# Fitting a minibinder to a DUF262 protein

How does a small protein cover greasy side chains without stranding the charged and polar groups beside them? That is the problem posed by this site on a DUF262 domain-containing protein from Gammaproteobacteria, where helices and loops mix both kinds of chemistry. Our 64-residue binder meets it with a sheet and a helix. All structures and binding effects here are computed estimates, untested by experiment.

Target sequence: MKINTTDPDLRTIFSRIHEGSLDLQPDFQRAEVWQLPKKKLLIDTILRGWQVPPVHVILNEDSYIQEVLDGQQRLSAIRDFMYNKFKINGLMEPIDDDIKELDGLTFDKLPQRIKNRFERYAIRVFEIVEYNQGEPGELFNRLNESLKLTSAEKRNAYVGDLRNQIKSLVDYMSDCGLDKHFLGFSNQR

Starting binder: GNEKIFNFILIDGAELKVIQSLNDKGEIQIKATYISDKKTESKFMKKGEKLEDFLFSFVLEQNQ

Predicted complex (target, then binder):
Amino acid sequence: MKINTTDPDLRTIFSRIHEGSLDLQPDFQRAEVWQLPKKKLLIDTILRGWQVPPVHVILNEDSYIQEVLDGQQRLSAIRDFMYNKFKINGLMEPIDDDIKELDGLTFDKLPQRIKNRFERYAIRVFEIVEYNQGEPGELFNRLNESLKLTSAEKRNAYVGDLRNQIKSLVDYMSDCGLDKHFLGFSNQR
Amino acid sequence: GNEKIFNFILIDGAELKVIQSLNDKGEIQIKATYISDKKTESKFMKKGEKLEDFLFSFVLEQNQ
Repeated sequence: MKINTTDPDLRTIFSRIHEGSLDLQPDFQRAEVWQLPKKKLLIDTILRGWQVPPVHVILNEDSYIQEVLDGQQRLSAIRDFMYNKFKINGLMEPIDDDIKELDGLTFDKLPQRIKNRFERYAIRVFEIVEYNQGEPGELFNRLNESLKLTSAEKRNAYVGDLRNQIKSLVDYMSDCGLDKHFLGFSNQR
Repeated sequence: GNEKIFNFILIDGAELKVIQSLNDKGEIQIKATYISDKKTESKFMKKGEKLEDFLFSFVLEQNQ
């Protein structure tokens, strides 16, 4: 099993979804379950330039179509927004004056500079290739079980990534005027 | 209001909400709320803690 790592932008991801080269609903995937407020929170996160968690796909060796393994809900929310299925909540705290002006807009109504910036946002994609041949459902179960069974390595990577994310979030909150007495500047690296 | 509210999506897909507010004595307090498909948990930051360490340990506790 080999893993390719890429950082495609949302224009590329949406194009792949639209053309069917990235399948968000392969036979082994669950239903889309995110409620609208969480979808809007994801879009707000992207508009602020904050980190969105990486996604995992498998490359089907017969069709060369990417099939989502992890991150279906996040990618489905992005797809739905770029198809104009819901509006931005521009009133999320802390209020950003630029995002506030976008409140209630769908993707197609965004100013062009904001569309361009949104489309240039990158999400890390881990692409699993060269896996054992078999039924897609069996591969899905094995990959999910392997992710669970390698918990020590996954936990070490998760702990490191979480620490880095928290550092970035604390830096952001400091820039927004959070009381510096709680920030512990000597330990923010 | 006189609250500072921050909403984040964590690398595990859960929400982290952080609220800085004033208590009845006018003292600053910070509350973190972790929201996932399985649970919602909240915790107040203790006096003397560093915000980074508080948030890191709080979120890590939710993934046991």

Each step mutates the baseline, the best binder so far.

## The first strand and its surroundings

Does Lys4Arg with Asn63Arg make a better binder? No, it is predicted to be poorer, and the baseline stands. In the baseline, Lys4 on the first strand rests against the target's Gly177, while Asn63 on the helix packs and hydrogen bonds with the target's Tyr158. Long, charged arginine may suit these spots less well, but the variant has no reliable pose to check.

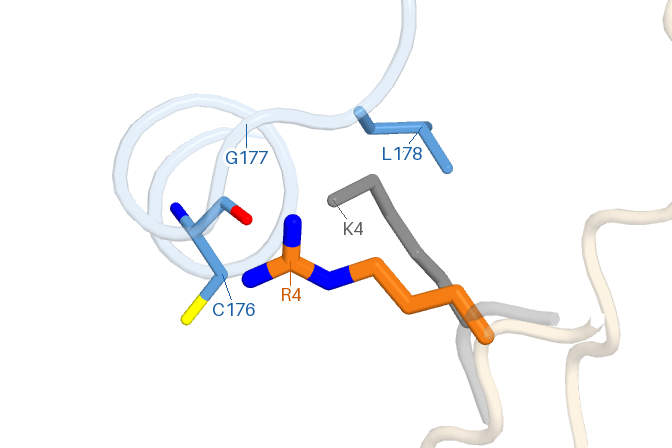
Lys4Arg, laid onto the earlier pose near target Cys176, Gly177 and Leu178, with the old side chain gray, the new one orange and target residues blue. The close-ups each come from a single predicted structure, whose polar contacts are dashed; the text counts only contacts that most of the models share.

With Phe6Leu and Lys50Met, is binding tightened or loosened? Loosened, by the look of the prediction, so neither stays. The binder's Phe6 lies among the target's Pro94, Tyr172, Met173, Cys176 and Leu178, whereas its loop residue Lys50 has no steady partner. Losing the ring is the likelier cause, though the new placement is uncertain.

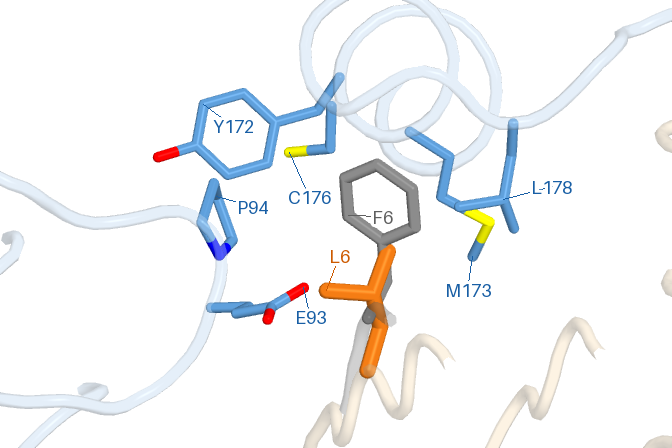
Phe6Leu among target Pro94, Tyr172, Met173, Cys176 and Leu178.

Should we keep or cut Phe8Trp, Glu15Trp and Gln20Trp? Cut; predicted binding worsens greatly. The binder's Phe8 sits against the target's Trp50, Leu169, Tyr172 and Met173. On the second strand, Glu15 touches target Leu41, and Gln20 packs on target Leu178 and hydrogen bonds to the backbone of Asp179. The bulky tryptophans may crowd these sites, but no dependable pose emerges.

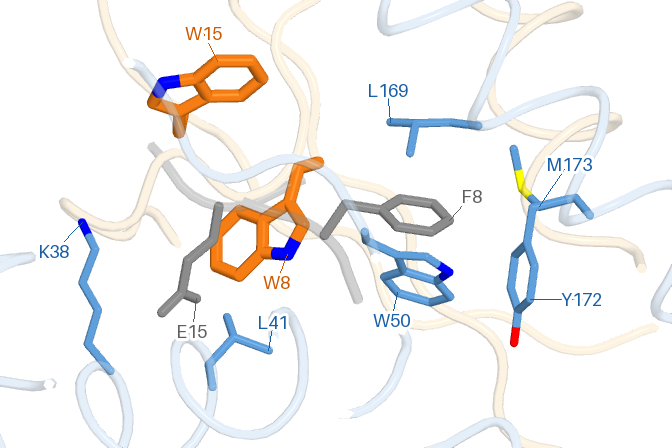
Phe8Trp and Glu15Trp, laid onto the earlier pose near target Lys38, Leu41, Trp50 and Tyr172.

Do Lys4Tyr and Gln20Lys push affinity up or down? Down, in the model, and both are dropped. Tyrosine brings a stiff ring to the position beside target Gly177, and lysine replaces the amide that bonds to target Asp179. Either could matter, since the variant cannot be placed with confidence.

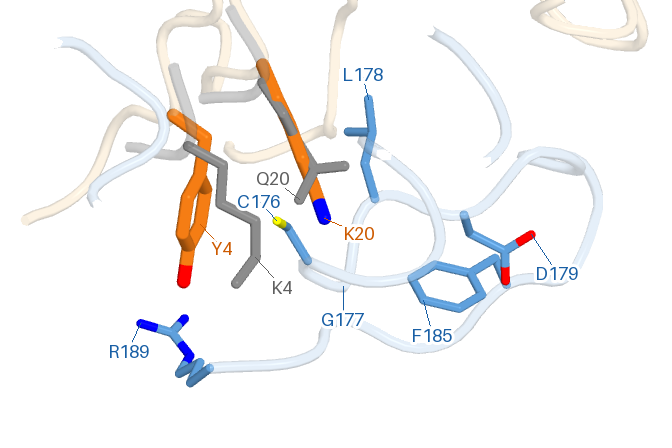
Gln20Lys and Lys4Tyr near target Gly177, Leu178, Asp179 and Phe185.

Is the binder better with Ile5Met and Leu60Glu? No, it is expected to be poorer, so we leave the baseline alone. Its Ile5 packs on target Glu93, and Leu60 on the helix grazes the target's Arg155, Tyr158, Val159 and Leu162. A charge may be unwelcome beside that mostly greasy patch, though the new pose is too uncertain to tell.

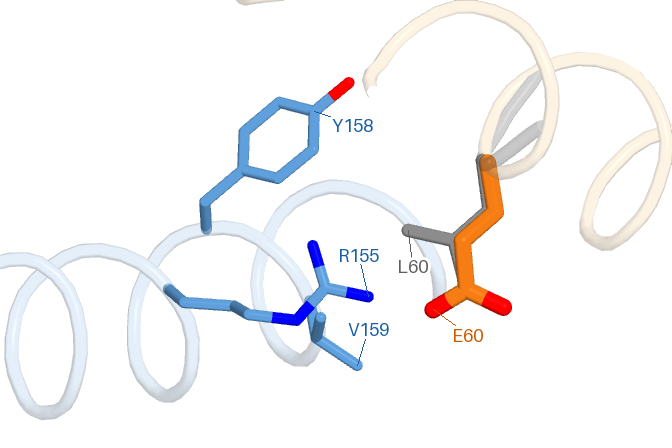
Leu60Glu, laid onto the earlier pose beside target Arg155, Tyr158 and Val159.

## The helix face, the strand and the adjoining loop

Do Ile5Val and Leu55Tyr tighten or loosen binding? They loosen it in the prediction and are set aside. Val5 still touches target Glu93. On the helix, Tyr55 keeps leucine's contact with target Ile166 and also reaches Val170 and Met173, but the binder's Leu51 loses target Leu178. The ring may gain its contacts at a neighbor's expense.

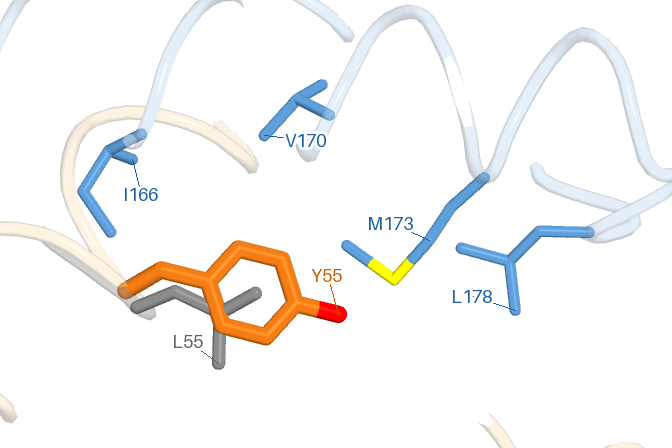
Leu55Tyr against target Ile166, Val170, Met173 and Leu178.

What is the call on Ile5Glu, Ile9Met and Glu41Ser? Keep; predicted binding improves, and this becomes the baseline. Met9 retains isoleucine's packing on the target's Leu41, Leu42 and Pro53 and its backbone bond to Gln165, while adding Trp34. A flexible, unbranched chain plausibly reaches further into this greasy patch.

Glu5 still touches target Glu93, and binder position 41, on the fourth strand, has no steady contact before or after. Elsewhere, the binder's Asn7 gains hydrogen bonds to the Glu93 backbone, and its Asp37 forms a salt bridge with target Lys38. No single mutation can claim the gain.

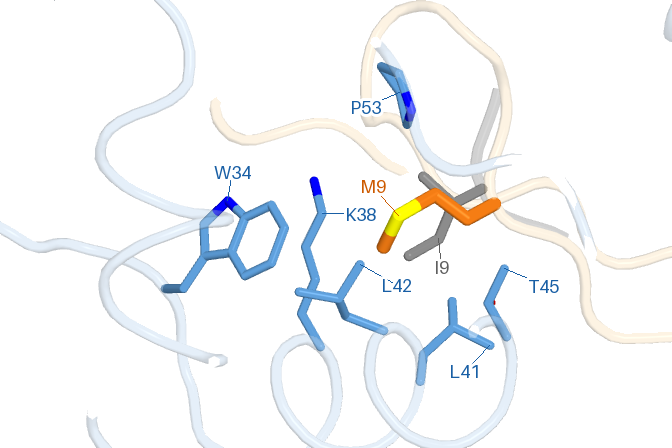
Ile9Met among target Trp34, Leu41, Leu42 and Pro53.

Which way do Ile11Leu and Ala14Asp move affinity? Up, by the computed estimate, and both join the baseline. In the loop after the first strand, Leu11 trades the target's Tyr158 and Leu162 for Gln51, keeping Asp161 and the backbone bond to Gln165. On the second strand, Asp14 hydrogen bonds to target Ser151, where alanine only brushed target Lys38.

The binder's Asp12 and Tyr34 now engage target Arg155, through a salt bridge and a hydrogen bond respectively. These polar gains may outweigh the packing that the binder's helix loses on target Leu162 and Ile166.

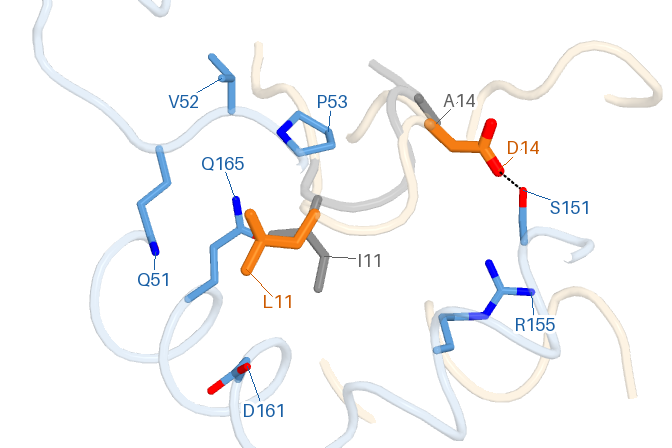
Ile11Leu and Ala14Asp near target Gln51, Ser151, Arg155, Asp161 and Gln165.

Do Phe6Leu and Ile30Val give a better binder? No, a poorer one is predicted, and neither is retained. Leu6 keeps the target's Pro94 and Met173 and touches Glu93, but no longer reaches Tyr172, Cys176 or Leu178. Val30, on the third strand, also lets go of target Leu178, and the binder's Asn7 loses its bonds to Glu93. Both smaller side chains seem to leave this region underfilled.

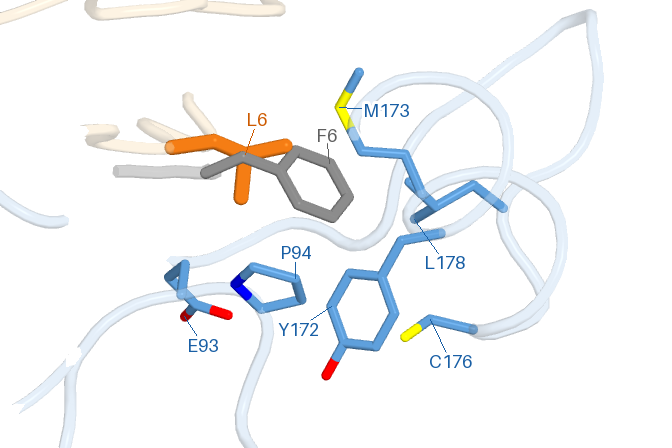
Phe6Leu beside target Glu93, Pro94, Tyr172 and Met173.

With Asp12Leu and Tyr34Phe, does the grip tighten or loosen? It loosens sharply in the model, so the baseline holds. These mutations remove the loop carboxylate and third-strand hydroxyl that bond to target Arg155. Leu12 settles on target Tyr158 instead, Phe34 finds no steady partner, and the binder's Asp14 loses target Ser151. The helix regains some packing, apparently too little to compensate.

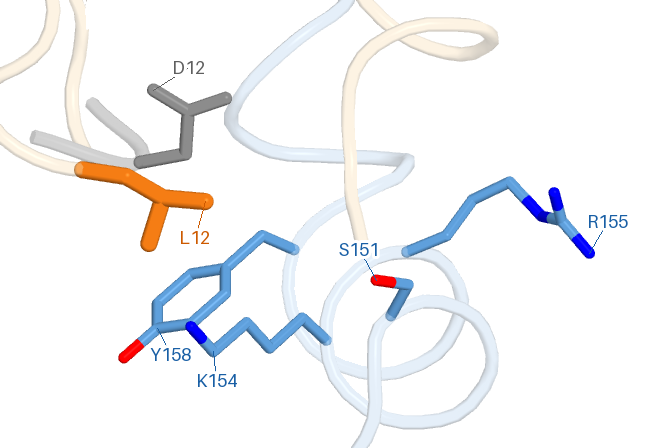
Asp12Leu near target Ser151, Arg155 and Tyr158.

## The aromatic contacts and their neighbors

Do we keep Phe6Ile, Ile28Leu and Leu51Ile? We cut them; modeled binding is far worse. Ile6 misses the target's Tyr172 and Cys176, Leu28 on the third strand moves from target Phe182 to His181, and Ile51 on the helix holds target Val170 but loses Leu178. The whole binder shifts, and its Asn7 parts from target Glu93. Side-chain shape seems to matter even when greasiness is preserved.

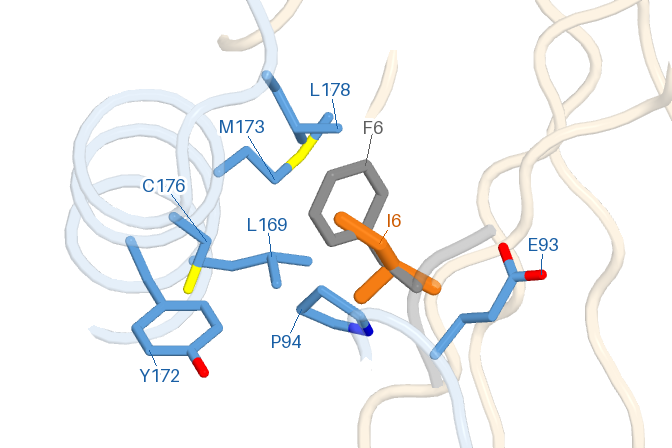
Phe6Ile among target Pro94, Tyr172, Met173, Cys176 and Leu178.

Does affinity rise or fall with Phe8Ala, Gln20Glu and Tyr34Phe? It is predicted to fall steeply, and all are discarded. Alanine removes the ring lying against the target's Trp50 and Tyr172, glutamate puts a charge by target Leu178, and phenylalanine cannot hydrogen bond to target Arg155. An emptied pocket is a reasonable suspect, but there is no trustworthy pose to confirm it.

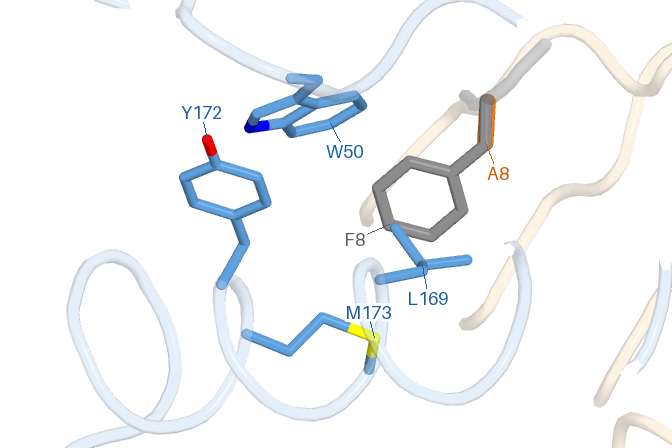
Phe8Ala beside target Trp50, Leu169, Tyr172 and Met173.

Is the version with Asn7Lys and Leu11Ile the better binder? No, it is predicted to be much poorer and goes no further. Lys7 only skims the target's Leu41, Trp50 and Glu93, without asparagine's hydrogen bonds. Ile11 returns from target Gln51 to Tyr158 and Leu162. The helix recovers packing, but the binder's Asp12 and Asp14 lose target Arg155 and Ser151. Polar losses on either side could explain the drop.

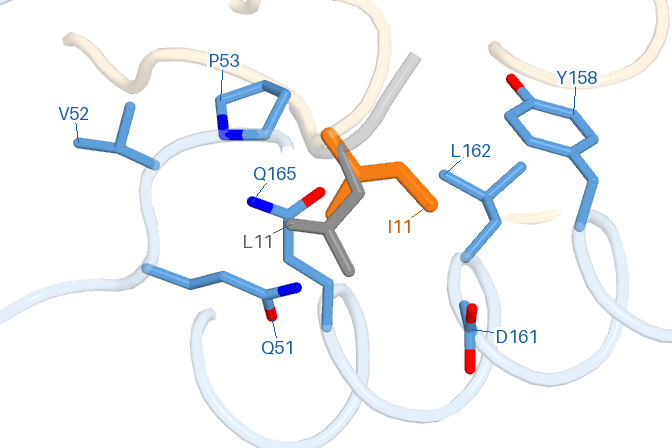
Leu11Ile near target Gln51, Tyr158, Asp161, Leu162 and Gln165.

Do Glu5Leu and Leu51Tyr make binding tighter or looser? Looser, the model suggests, so both are left behind. Leu5 still touches target Glu93. Tyr51 keeps the target's Val170 and Leu178, adds Asp179 and Lys180, and bonds to Lys180 backbone to backbone. The binder's Gly48 and Glu49 gain backbone bonds to target Phe182, while its Asp14, Glu15 and Phe56 lose contacts. This mixed picture does not readily explain the result.

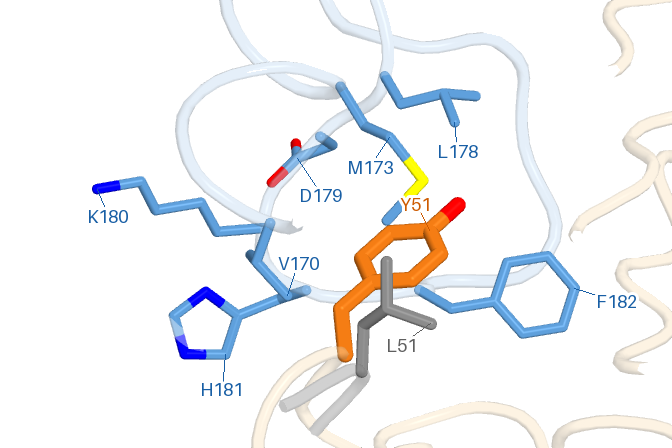
Leu51Tyr against target Val170, Leu178, Asp179 and Lys180.

## Where sheet and helix meet the target's helices

Keep or cut Met9Ser with Val18Pro? Cut; expected binding worsens severely. Small, polar serine cannot replace methionine's packing on the target's Trp34, Leu42 and Pro53. Proline replaces a valine that touches target Met173 and, lacking a backbone NH, may disturb the second strand. The modeling settles on no clear pose.

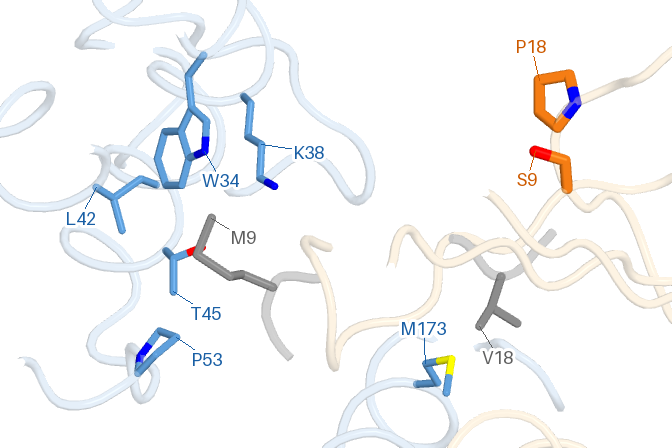
Met9Ser and Val18Pro, laid onto the earlier pose near target Trp34, Leu42, Pro53 and Met173.

Do Leu10Phe and Val59Ala send affinity up or down? Far down, by prediction, leaving the baseline unchanged. The binder's Leu10, on the first strand, lightly touches the target's Pro53, Leu162, Gln165 and Leu169, and its helix residue Val59 packs on target Ile166. The ring may crowd one spot while alanine hollows out the other, though the variant's position is unresolved.

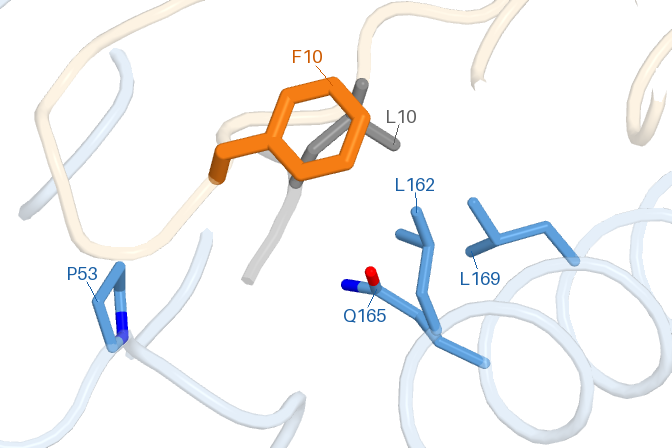
Leu10Phe, laid onto the earlier pose among target Pro53, Leu162, Gln165 and Leu169.

Do Glu5Ile and Phe56Ile make a better binder? Yes, in the prediction, and both enter the baseline. Position 5 regains its original isoleucine, still against target Glu93, which may ease repulsion between like charges. On the helix, Ile56 keeps the target's Arg163 and Ile166 but gives up Val159. The binder's Asp14 loses target Ser151, and its Asp53 loses a salt bridge to Arg163. The contacts alone do not account for the gain.

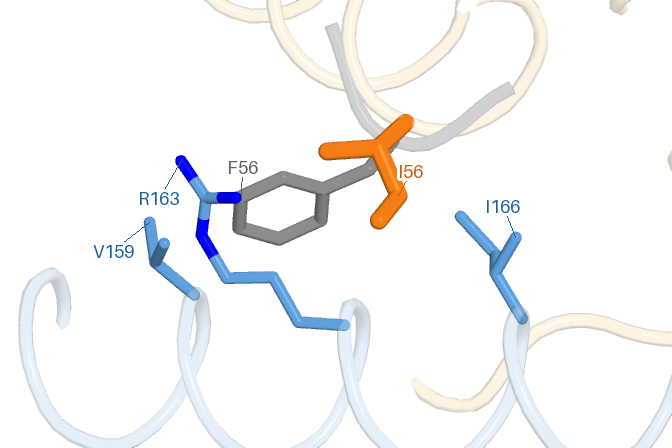
Phe56Ile beside target Val159, Arg163 and Ile166.

## What this target wants from a binder

That baseline is the best design overall, with a confidently modeled interface and far better predicted binding than the start. It carries Ile9Met, Ile11Leu, Ala14Asp, Glu41Ser and Phe56Ile.

Final binder: GNEKIFNFMLLDGDELKVIQSLNDKGEIQIKATYISDKKTSSKFMKKGEKLEDFLISFVLEQNQ

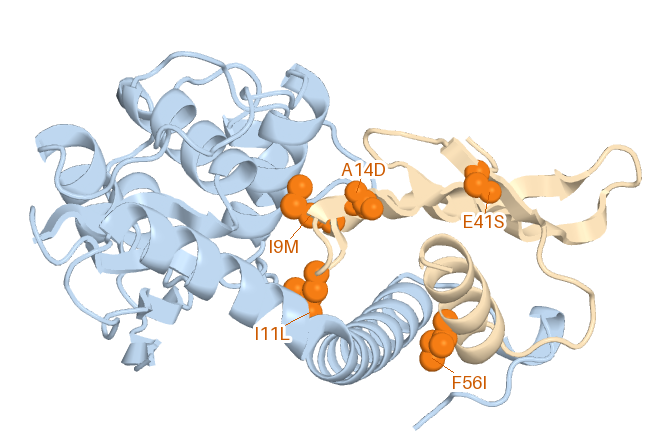
The final complex, with the target pale blue, the binder pale orange and side chains that differ from the start as orange spheres.

Because mutations always come in groups, these preferences are inferences. The predictions favor a first strand with phenylalanines at binder positions 6 and 8, around the target's Tyr172 and Met173, and a flexible hydrophobic chain such as Met9 toward target Trp34 and Leu42. They also favor Asn7 bonding to the target's Glu93 backbone, and the backbones of Met9 and Leu11 bonding to target Gln165. On the binder's helix, they favor medium aliphatic side chains at 51, 55, 56, 59 and 60, covering the target's face from Val159 to Val170.

At the rim, the models favor acidic partners for target Lys38, supplied by the binder's Asp14 and Asp37. The binder's Asp12 and Tyr34 also seem worth retaining, although their bonds to target Arg155 are not among the final model's steady contacts.

The predictions disfavor shrinking binder positions 6, 8 or 9, placing proline in the second strand, and adding large rings simply to touch more surface. Tyrosines at binder positions 51 and 55 both reach more of the target, yet both belong to variants expected to bind less well.